Mutating an antibody Fv against a YopX domain protein

The target was a YopX domain-containing protein from Shouchella clausii, and the sequence used may represent a single domain of it.

Target sequence: MTKCKACEDSEYKFRAWYSSGTKELMLYEDYPGQVFKWLSEGQPLEIMQYTGLKDKRGVEIYKADLYREGDNLYKVVRMDEHAMYGLKVIKTNYVLIRGLTFPIWHYIGNAPLQTRGEIVGNIYENSALLNN

Starting heavy (HC) and light (LC) variable domains: VH: QVQLKQSGAELMKPGASVKISCKATGYSITNHNMEWVKQRPGHGLEWIGEINASKGATNYNEKFKGKATLTADTSSNTAYMQLSSLTSEDSAVYYCARLLIVYPGRRPYFGMDFWGQGTSVTVSS VL: DIQLTQSPASLSASVGETVTITCRASGNIYKYLAWYQQKQGKSPQLLVYNAAKLADGVPSRFSGSGSGTQYSLKINSLQPEDFGNYYCQHDSIDSYTFGGGTKLELK

Predicted complex (target, then binder):
Amino acid sequence: MTKCKACEDSEYKFRAWYSSGTKELMLYEDYPGQVFKWLSEGQPLEIMQYTGLKDKRGVEIYKADLYREGDNLYKVVRMDEHAMYGLKVIKTNYVLIRGLTFPIWHYIGNAPLQTRGEIVGNIYENSALLNN
Amino acid sequence: QVQLKQSGAELMKPGASVKISCKATGYSITNHNMEWVKQRPGHGLEWIGEINASKGATNYNEKFKGKATLTADTSSNTAYMQLSSLTSEDSAVYYCARLLIVYPGRRPYFGMDFWGQGTSVTVSS
Amino acid sequence: DIQLTQSPASLSASVGETVTITCRASGNIYKYLAWYQQKQGKSPQLLVYNAAKLADGVPSRFSGSGSGTQYSLKINSLQPEDFGNYYCQHDSIDSYTFGGGTKLELK
């Protein structure tokens, strides 16, 4: 079994979008810190942190994921001024929320927004979802 | 049904250039990187470089930069390698090979799953 | 850069024997390793990828194993068609490295 047990259970894990011109790959760590080893080797990476949270189907939520809840599509972003993750509205039928970013723990009714929807892709592998 | 057919053997003089073709059938070369490999007796296999035909992008082993130039023609489904300024060190069998990247979960697996028959290049001394 | 050292460089065996070929990496390669067979006068053919996964159409008498820096290809009950050269190959993010090869000969 080649799975990294420490990576599987850790809140401090990363993935990286590798883009060398001949290959484009979403790379998940085989062991803790591997992304930073690749970075130190000069690899062309865009690094994305695991948020520590999962969607309603148990899928791990990473920075730059695309998240759907109802008629709304969000991008998972880091809210630097607050040192936390948020859901930036990308598409919506509701004019009042257009362009807003909500903290990932934000409540809609009796449940946090991050528990109500699901990951549908990410900005690197599923950029077509950003159109229209 | 996947098949890679390479051009025939070449007998060349020092200082010349040669262009080797690799025609794919059974798949589109825009869907898989094409790898090129050199084999000389006593030197084993050496990776030369790769081409992404859909983007026209190349990546070379540093040893072969300036020696090899990789191109592709998507309309004929054919990849090419040109070797320049030939010397006796370039006498070898050259292979094209399809790169398979399998992504069943979060870990890519790599393999050159189909190979051309090889092209022998002989540079006279 | 990762270097691959294959051993033995050549090996003599009889039909029906079981043989093991090894590939040592200069650093941990996390099972990013493939094995290729090349019969005389022919191109290489993929046998194993991801250290232990058999490529389509490869007989089950072939098996790969290993982790870290040590990897092996095992061939149970050799057949006449198994004689030839064997190469391990490591894939890094930006390049591919082959071992020096192992020649398997009929005793």

The site centred on a target strand and its flanking loops, running from polar Thr22 and basic Lys23, past hydrophobic Leu25 and Leu27, to acidic Asp30. Numbering is sequential along each chain rather than by an antibody scheme. Every structure and outcome here came from prediction, and no affinity was measured. Each variant was compared with the parent sequence, meaning the best design up to that point.

1. HC Asn33Tyr/Glu50Asp/Arg107Lys was predicted to be deleterious. In the parent sequence, HC Asn33 and Glu50 hydrogen-bonded to target Thr22, while HC Glu50 and Arg107 formed salt bridges with target Lys23 and Asp30, respectively. The variant could not be placed reliably on the target, so its contacts offered no explanation, and no single mutation could be blamed.

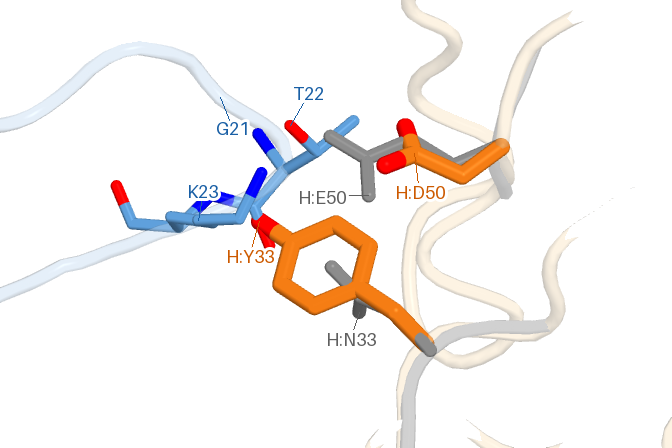
HC Asn33Tyr/Glu50Asp is overlaid on the parent pose near target Gly21, Thr22 and Lys23, with old side chains gray, new ones orange and target residues blue. These views use one predicted model apiece and draw its polar contacts as dashes; the text goes by what most predictions agree on, which may be fewer bonds.

2. LC Asp94Thr came out ahead in the prediction and became the parent sequence. Both side chains at this CDR-L3 position only grazed target Tyr18 and Gln43. Elsewhere, HC Arg106 gained a hydrogen bond to target Tyr28 and HC Pro108 settled against target Leu25, while HC Tyr103 lost its bond to the backbone of target Met26. The benefit may therefore have been indirect.

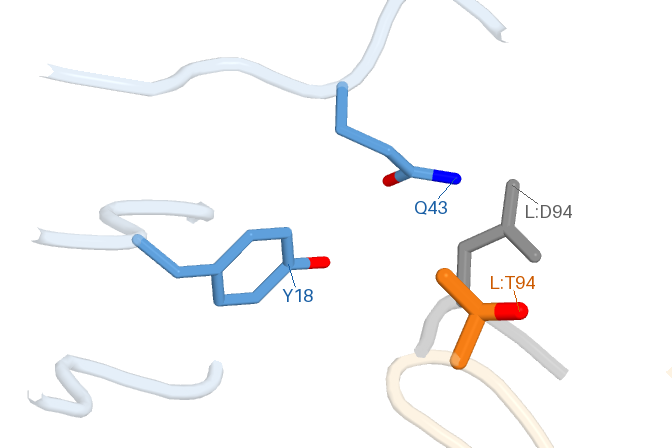
LC Asp94Thr is shown beside target Tyr18 and Gln43.

3. HC Asn52Thr came out behind in the prediction. Threonine kept this CDR-H2 position's hydrogen bond to the backbone of target Thr22 but no longer packed against that residue, and HC Pro108 lost its contact with target Leu25. The shorter, branched side chain probably fitted the target loop less closely.

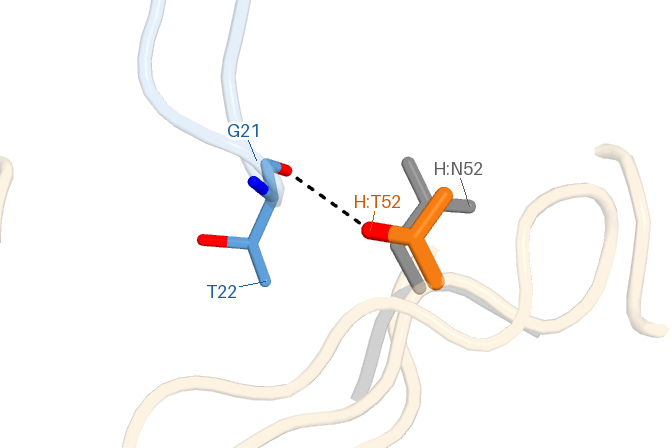
HC Asn52Thr is shown with target Gly21 and Thr22.

4. LC Tyr32Arg/Tyr96Trp was predicted to be beneficial, and both mutations were carried forward. In CDR-L1, tyrosine's hydrogen bond and packing with target Asp30 gave way to an arginine salt bridge. In CDR-L3, tryptophan lost tyrosine's hydrogen bond to target Lys23 and found no lasting partner. The new charge pair plausibly outweighed that loss, although neither mutation was tested alone.

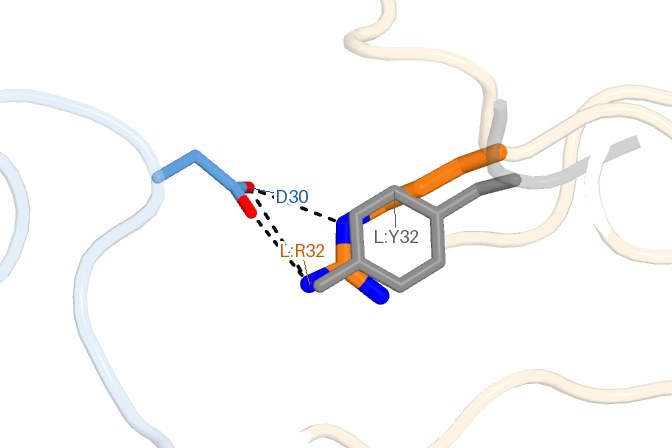
LC Tyr32Arg is shown facing target Asp30.

5. HC Pro108Ala with LC Tyr30His/Trp96Tyr fell behind the parent sequence in the prediction. The CDR-H3 proline had rested on target Leu27, whereas alanine merely brushed target Leu25. LC His30 lay against target Asp30 and Tyr31 as tyrosine had, and LC Tyr96 recovered its bond to target Lys23. Reduced hydrophobic contact at HC position 108 was a likely cost, though this combination could not isolate it.

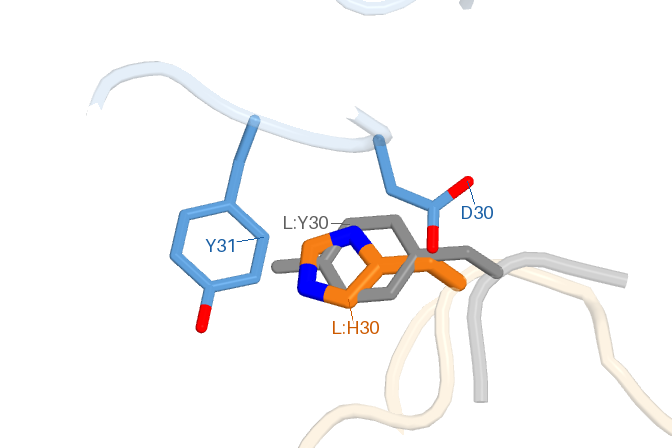
LC Tyr30His appears with target Asp30 and Tyr31.

6. HC Pro104Asp with LC Asp91His/Trp96Tyr came out ahead in the prediction, and all three entered the parent sequence. LC Tyr96 again hydrogen-bonded to target Lys23, offering a hydroxyl that tryptophan lacks. HC position 104 and LC position 91 made no persistent target contact before or after, but may have influenced loop shape or local charge. The restored bond had also appeared in variant 5, so it did not guarantee a gain.

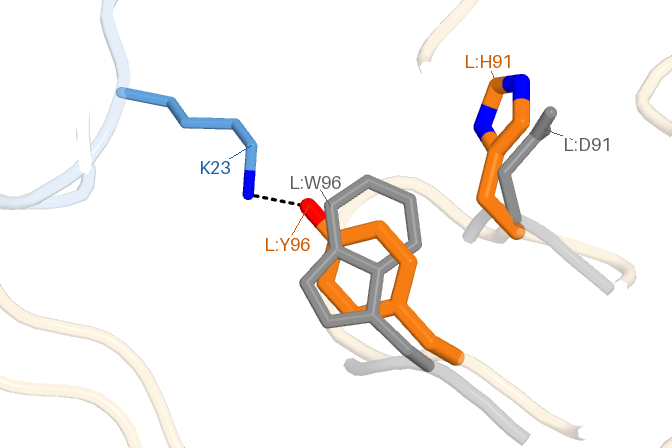
LC Asp91His/Trp96Tyr is drawn with target Lys23.

7. HC Glu50Asp was predicted to be neutral, so the parent sequence kept glutamate. The shorter CDR-H2 acid preserved the hydrogen bond and packing with target Thr22, along with the salt bridge to target Lys23. Nearby, HC Asn33 and Lys55 gained hydrogen bonds while HC Ala57 and Ile101 lost packing. The carboxylate seemed to matter more than side-chain length.

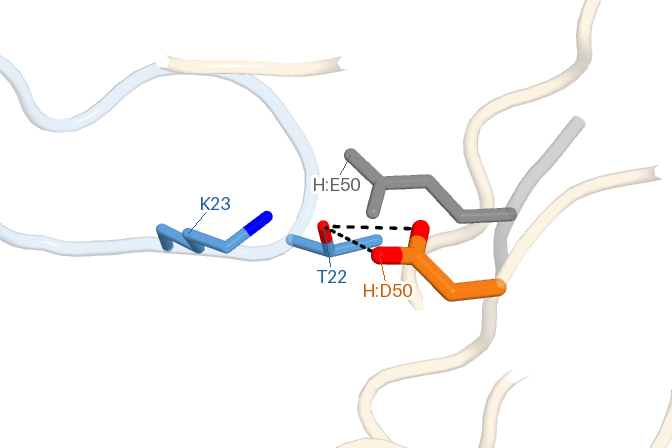
HC Glu50Asp is shown next to target Thr22 and Lys23.

8. HC Pro108Glu/Phe110Trp with LC Tyr30Leu was predicted to be strongly deleterious. HC Glu108 gave up proline's contact with target Leu25, instead lying against target Tyr28 and bonding to its backbone, while HC Arg106 lost its own hydrogen bond to that tyrosine. HC Trp110 and LC Leu30 kept their predecessors' partners. Charge or extra bulk beside the target leucines may have shifted CDR-H3, and several new contacts failed to compensate.

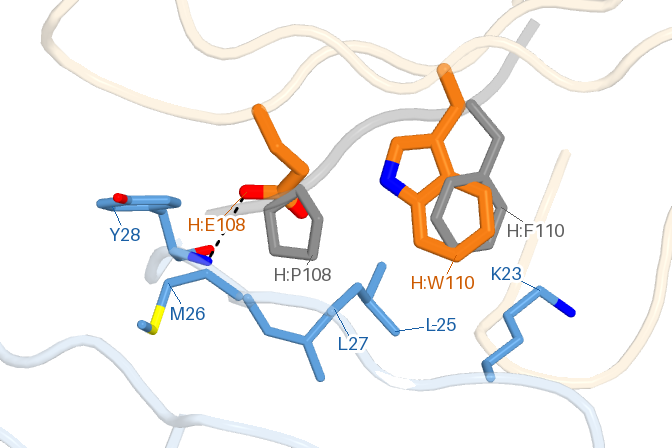
HC Pro108Glu/Phe110Trp is shown near target Lys23, Leu25, Leu27 and Tyr28, with the parent overlaid on the variant's pose.

9. HC Tyr103Glu/Phe110Asp, both in CDR-H3, came out far behind in the prediction. HC Phe110 had covered target Lys23 and Leu25; aspartate formed a salt bridge with the lysine but left the leucine, as did HC Ile101. HC Glu103 replaced a glancing contact with target Leu25 by approaching the like-charged target Glu125. Lost hydrophobic packing and added repulsion probably cost more than the salt bridge returned.

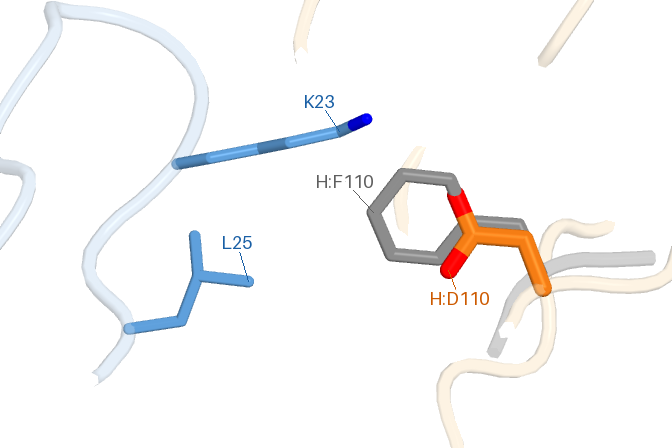
HC Phe110Asp appears beside target Lys23 and Leu25.

10. For HC Glu50Ile with LC Arg32Lys/Thr94Val, the predicted effect was strongly deleterious. Isoleucine still touched target Thr22 but could neither hydrogen-bond to it nor pair with target Lys23. LC Lys32 retained the salt bridge to target Asp30, and LC Val94 packed against target Gln43. Given that aspartate was tolerated at HC position 50, the missing carboxylate was the leading suspect.

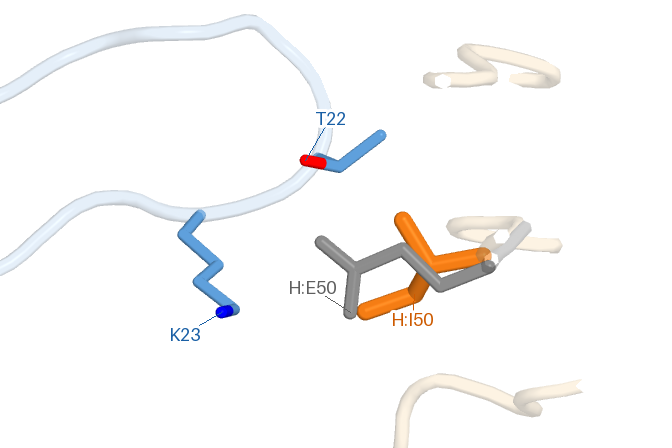
HC Glu50Ile is drawn with target Thr22 and Lys23.

11. HC Pro108Ser was predicted to be deleterious. Serine scarcely reached target Leu25, where proline had packed. HC Ile101 also lost that leucine, and HC Arg106 lost its hydrogen bond to target Tyr28. This single mutation suggested that proline supplied both a nonpolar surface and a backbone constraint that positioned its neighbours, consistent with variants 5 and 8.

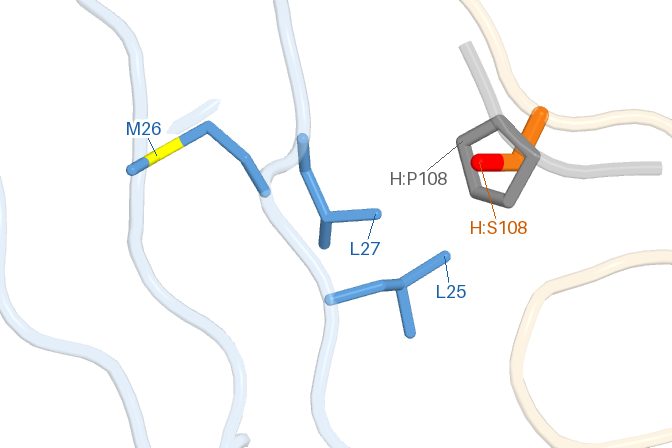
HC Pro108Ser is shown along target Leu25, Met26 and Leu27.

12. HC Asn52Arg came out about level in the prediction and was not retained. Arginine lost the hydrogen bond to the backbone of target Thr22, but stayed packed against that residue and added a salt bridge to target Glu24. Read alongside variant 3, this suggested that polar partners could be exchanged here provided the packing survived.

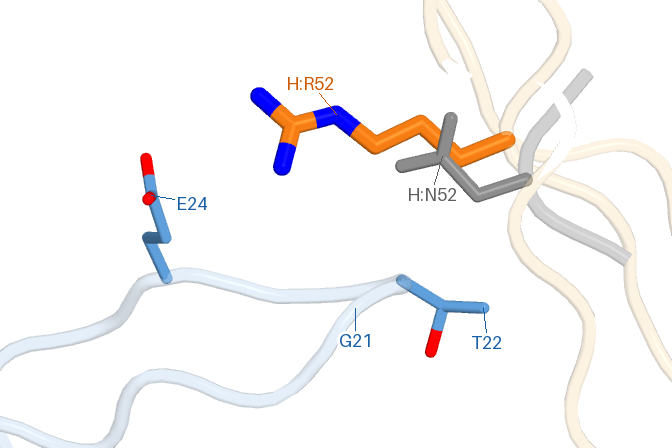
HC Asn52Arg appears with target Gly21, Thr22 and Glu24.

13. LC Tyr30Asn/Arg32Asn/Thr94Gln fell far behind in the prediction. LC Asn30 only skimmed target Asp30 and Tyr31, where the aromatic ring had rested, and LC Asn32 lost the salt bridge to target Asp30. LC Gln94 gained a hydrogen bond and packing with target Tyr18, but HC Arg106 lost its hydrogen bonds. The small, neutral asparagines probably lacked the reach and charge that suited CDR-L1.

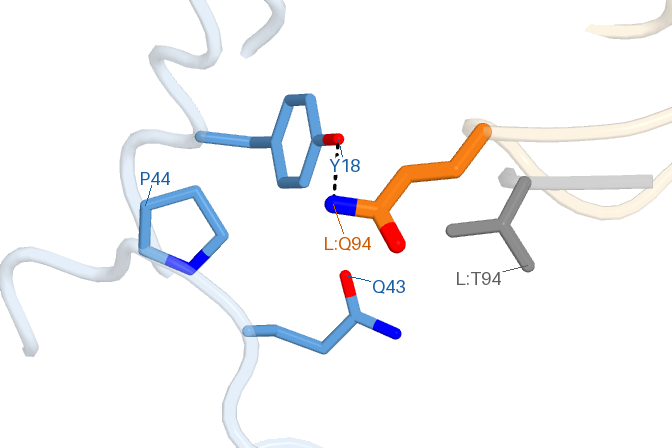
LC Thr94Gln is shown near target Tyr18, Gln43 and Pro44.

14. HC Glu50Ile/Arg106Leu was predicted to be strongly deleterious. Isoleucine again forfeited the polar contacts with target Thr22 and Lys23. In CDR-H3, leucine stayed against target Tyr28 but lost arginine's hydrogen bonds to it and to the backbone of target Glu60. Removing a positive charge near target Arg15 apparently did not offset these losses, and the two mutations' shares could not be separated.

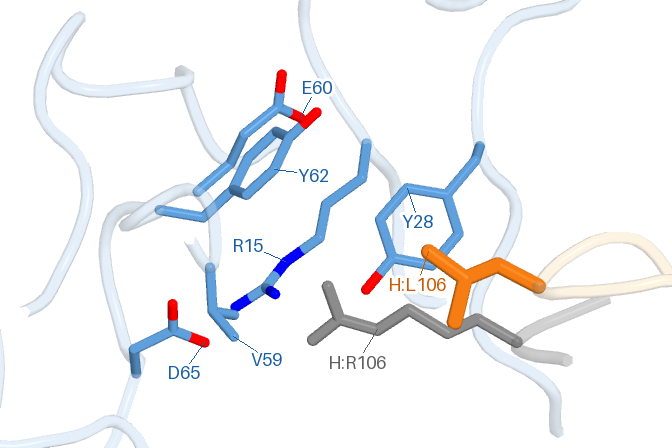
HC Arg106Leu is drawn among target residues including Arg15, Tyr28 and Glu60.

The best design was variant 6, which came out far ahead of the start in the prediction. It carried HC Pro104Asp and LC Tyr32Arg/Asp91His/Asp94Thr, and its interface was modelled with moderate confidence.

Final sequences: VH: QVQLKQSGAELMKPGASVKISCKATGYSITNHNMEWVKQRPGHGLEWIGEINASKGATNYNEKFKGKATLTADTSSNTAYMQLSSLTSEDSAVYYCARLLIVYDGRRPYFGMDFWGQGTSVTVSS VL: DIQLTQSPASLSASVGETVTITCRASGNIYKRLAWYQQKQGKSPQLLVYNAAKLADGVPSRFSGSGSGTQYSLKINSLQPEDFGNYYCQHHSITSYTFGGGTKLELK

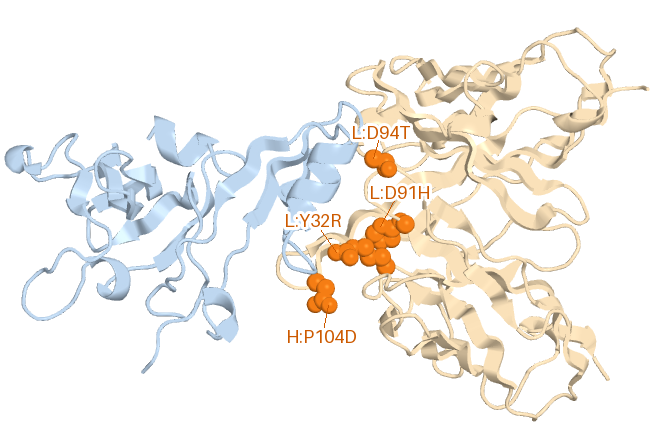
The final complex is shown with the target pale blue, the binder pale orange and side chains that differ from the start as orange spheres.

The predictions favored a binder with complementary charges on either side of a hydrophobic centre. Around target Thr22 and Lys23, that meant an acid at HC position 50, asparagine or arginine at HC position 52, and possibly the hydroxyl of LC Tyr96. Over target Leu25 and Leu27, it meant nonpolar HC Ile101, Pro108 and Phe110 with LC Ile93, while threonine was preferred to aspartate at LC position 94. Toward target Tyr28, Asp30 and Tyr31, the favored design presented HC Arg106 and Arg107, LC Arg32 and the ring of LC Tyr30. The predictions disfavored replacing HC Pro108 and, on evidence from combined mutations, removing the acid at HC position 50, placing acids against the target leucines or shrinking the contacting side chains of CDR-L1.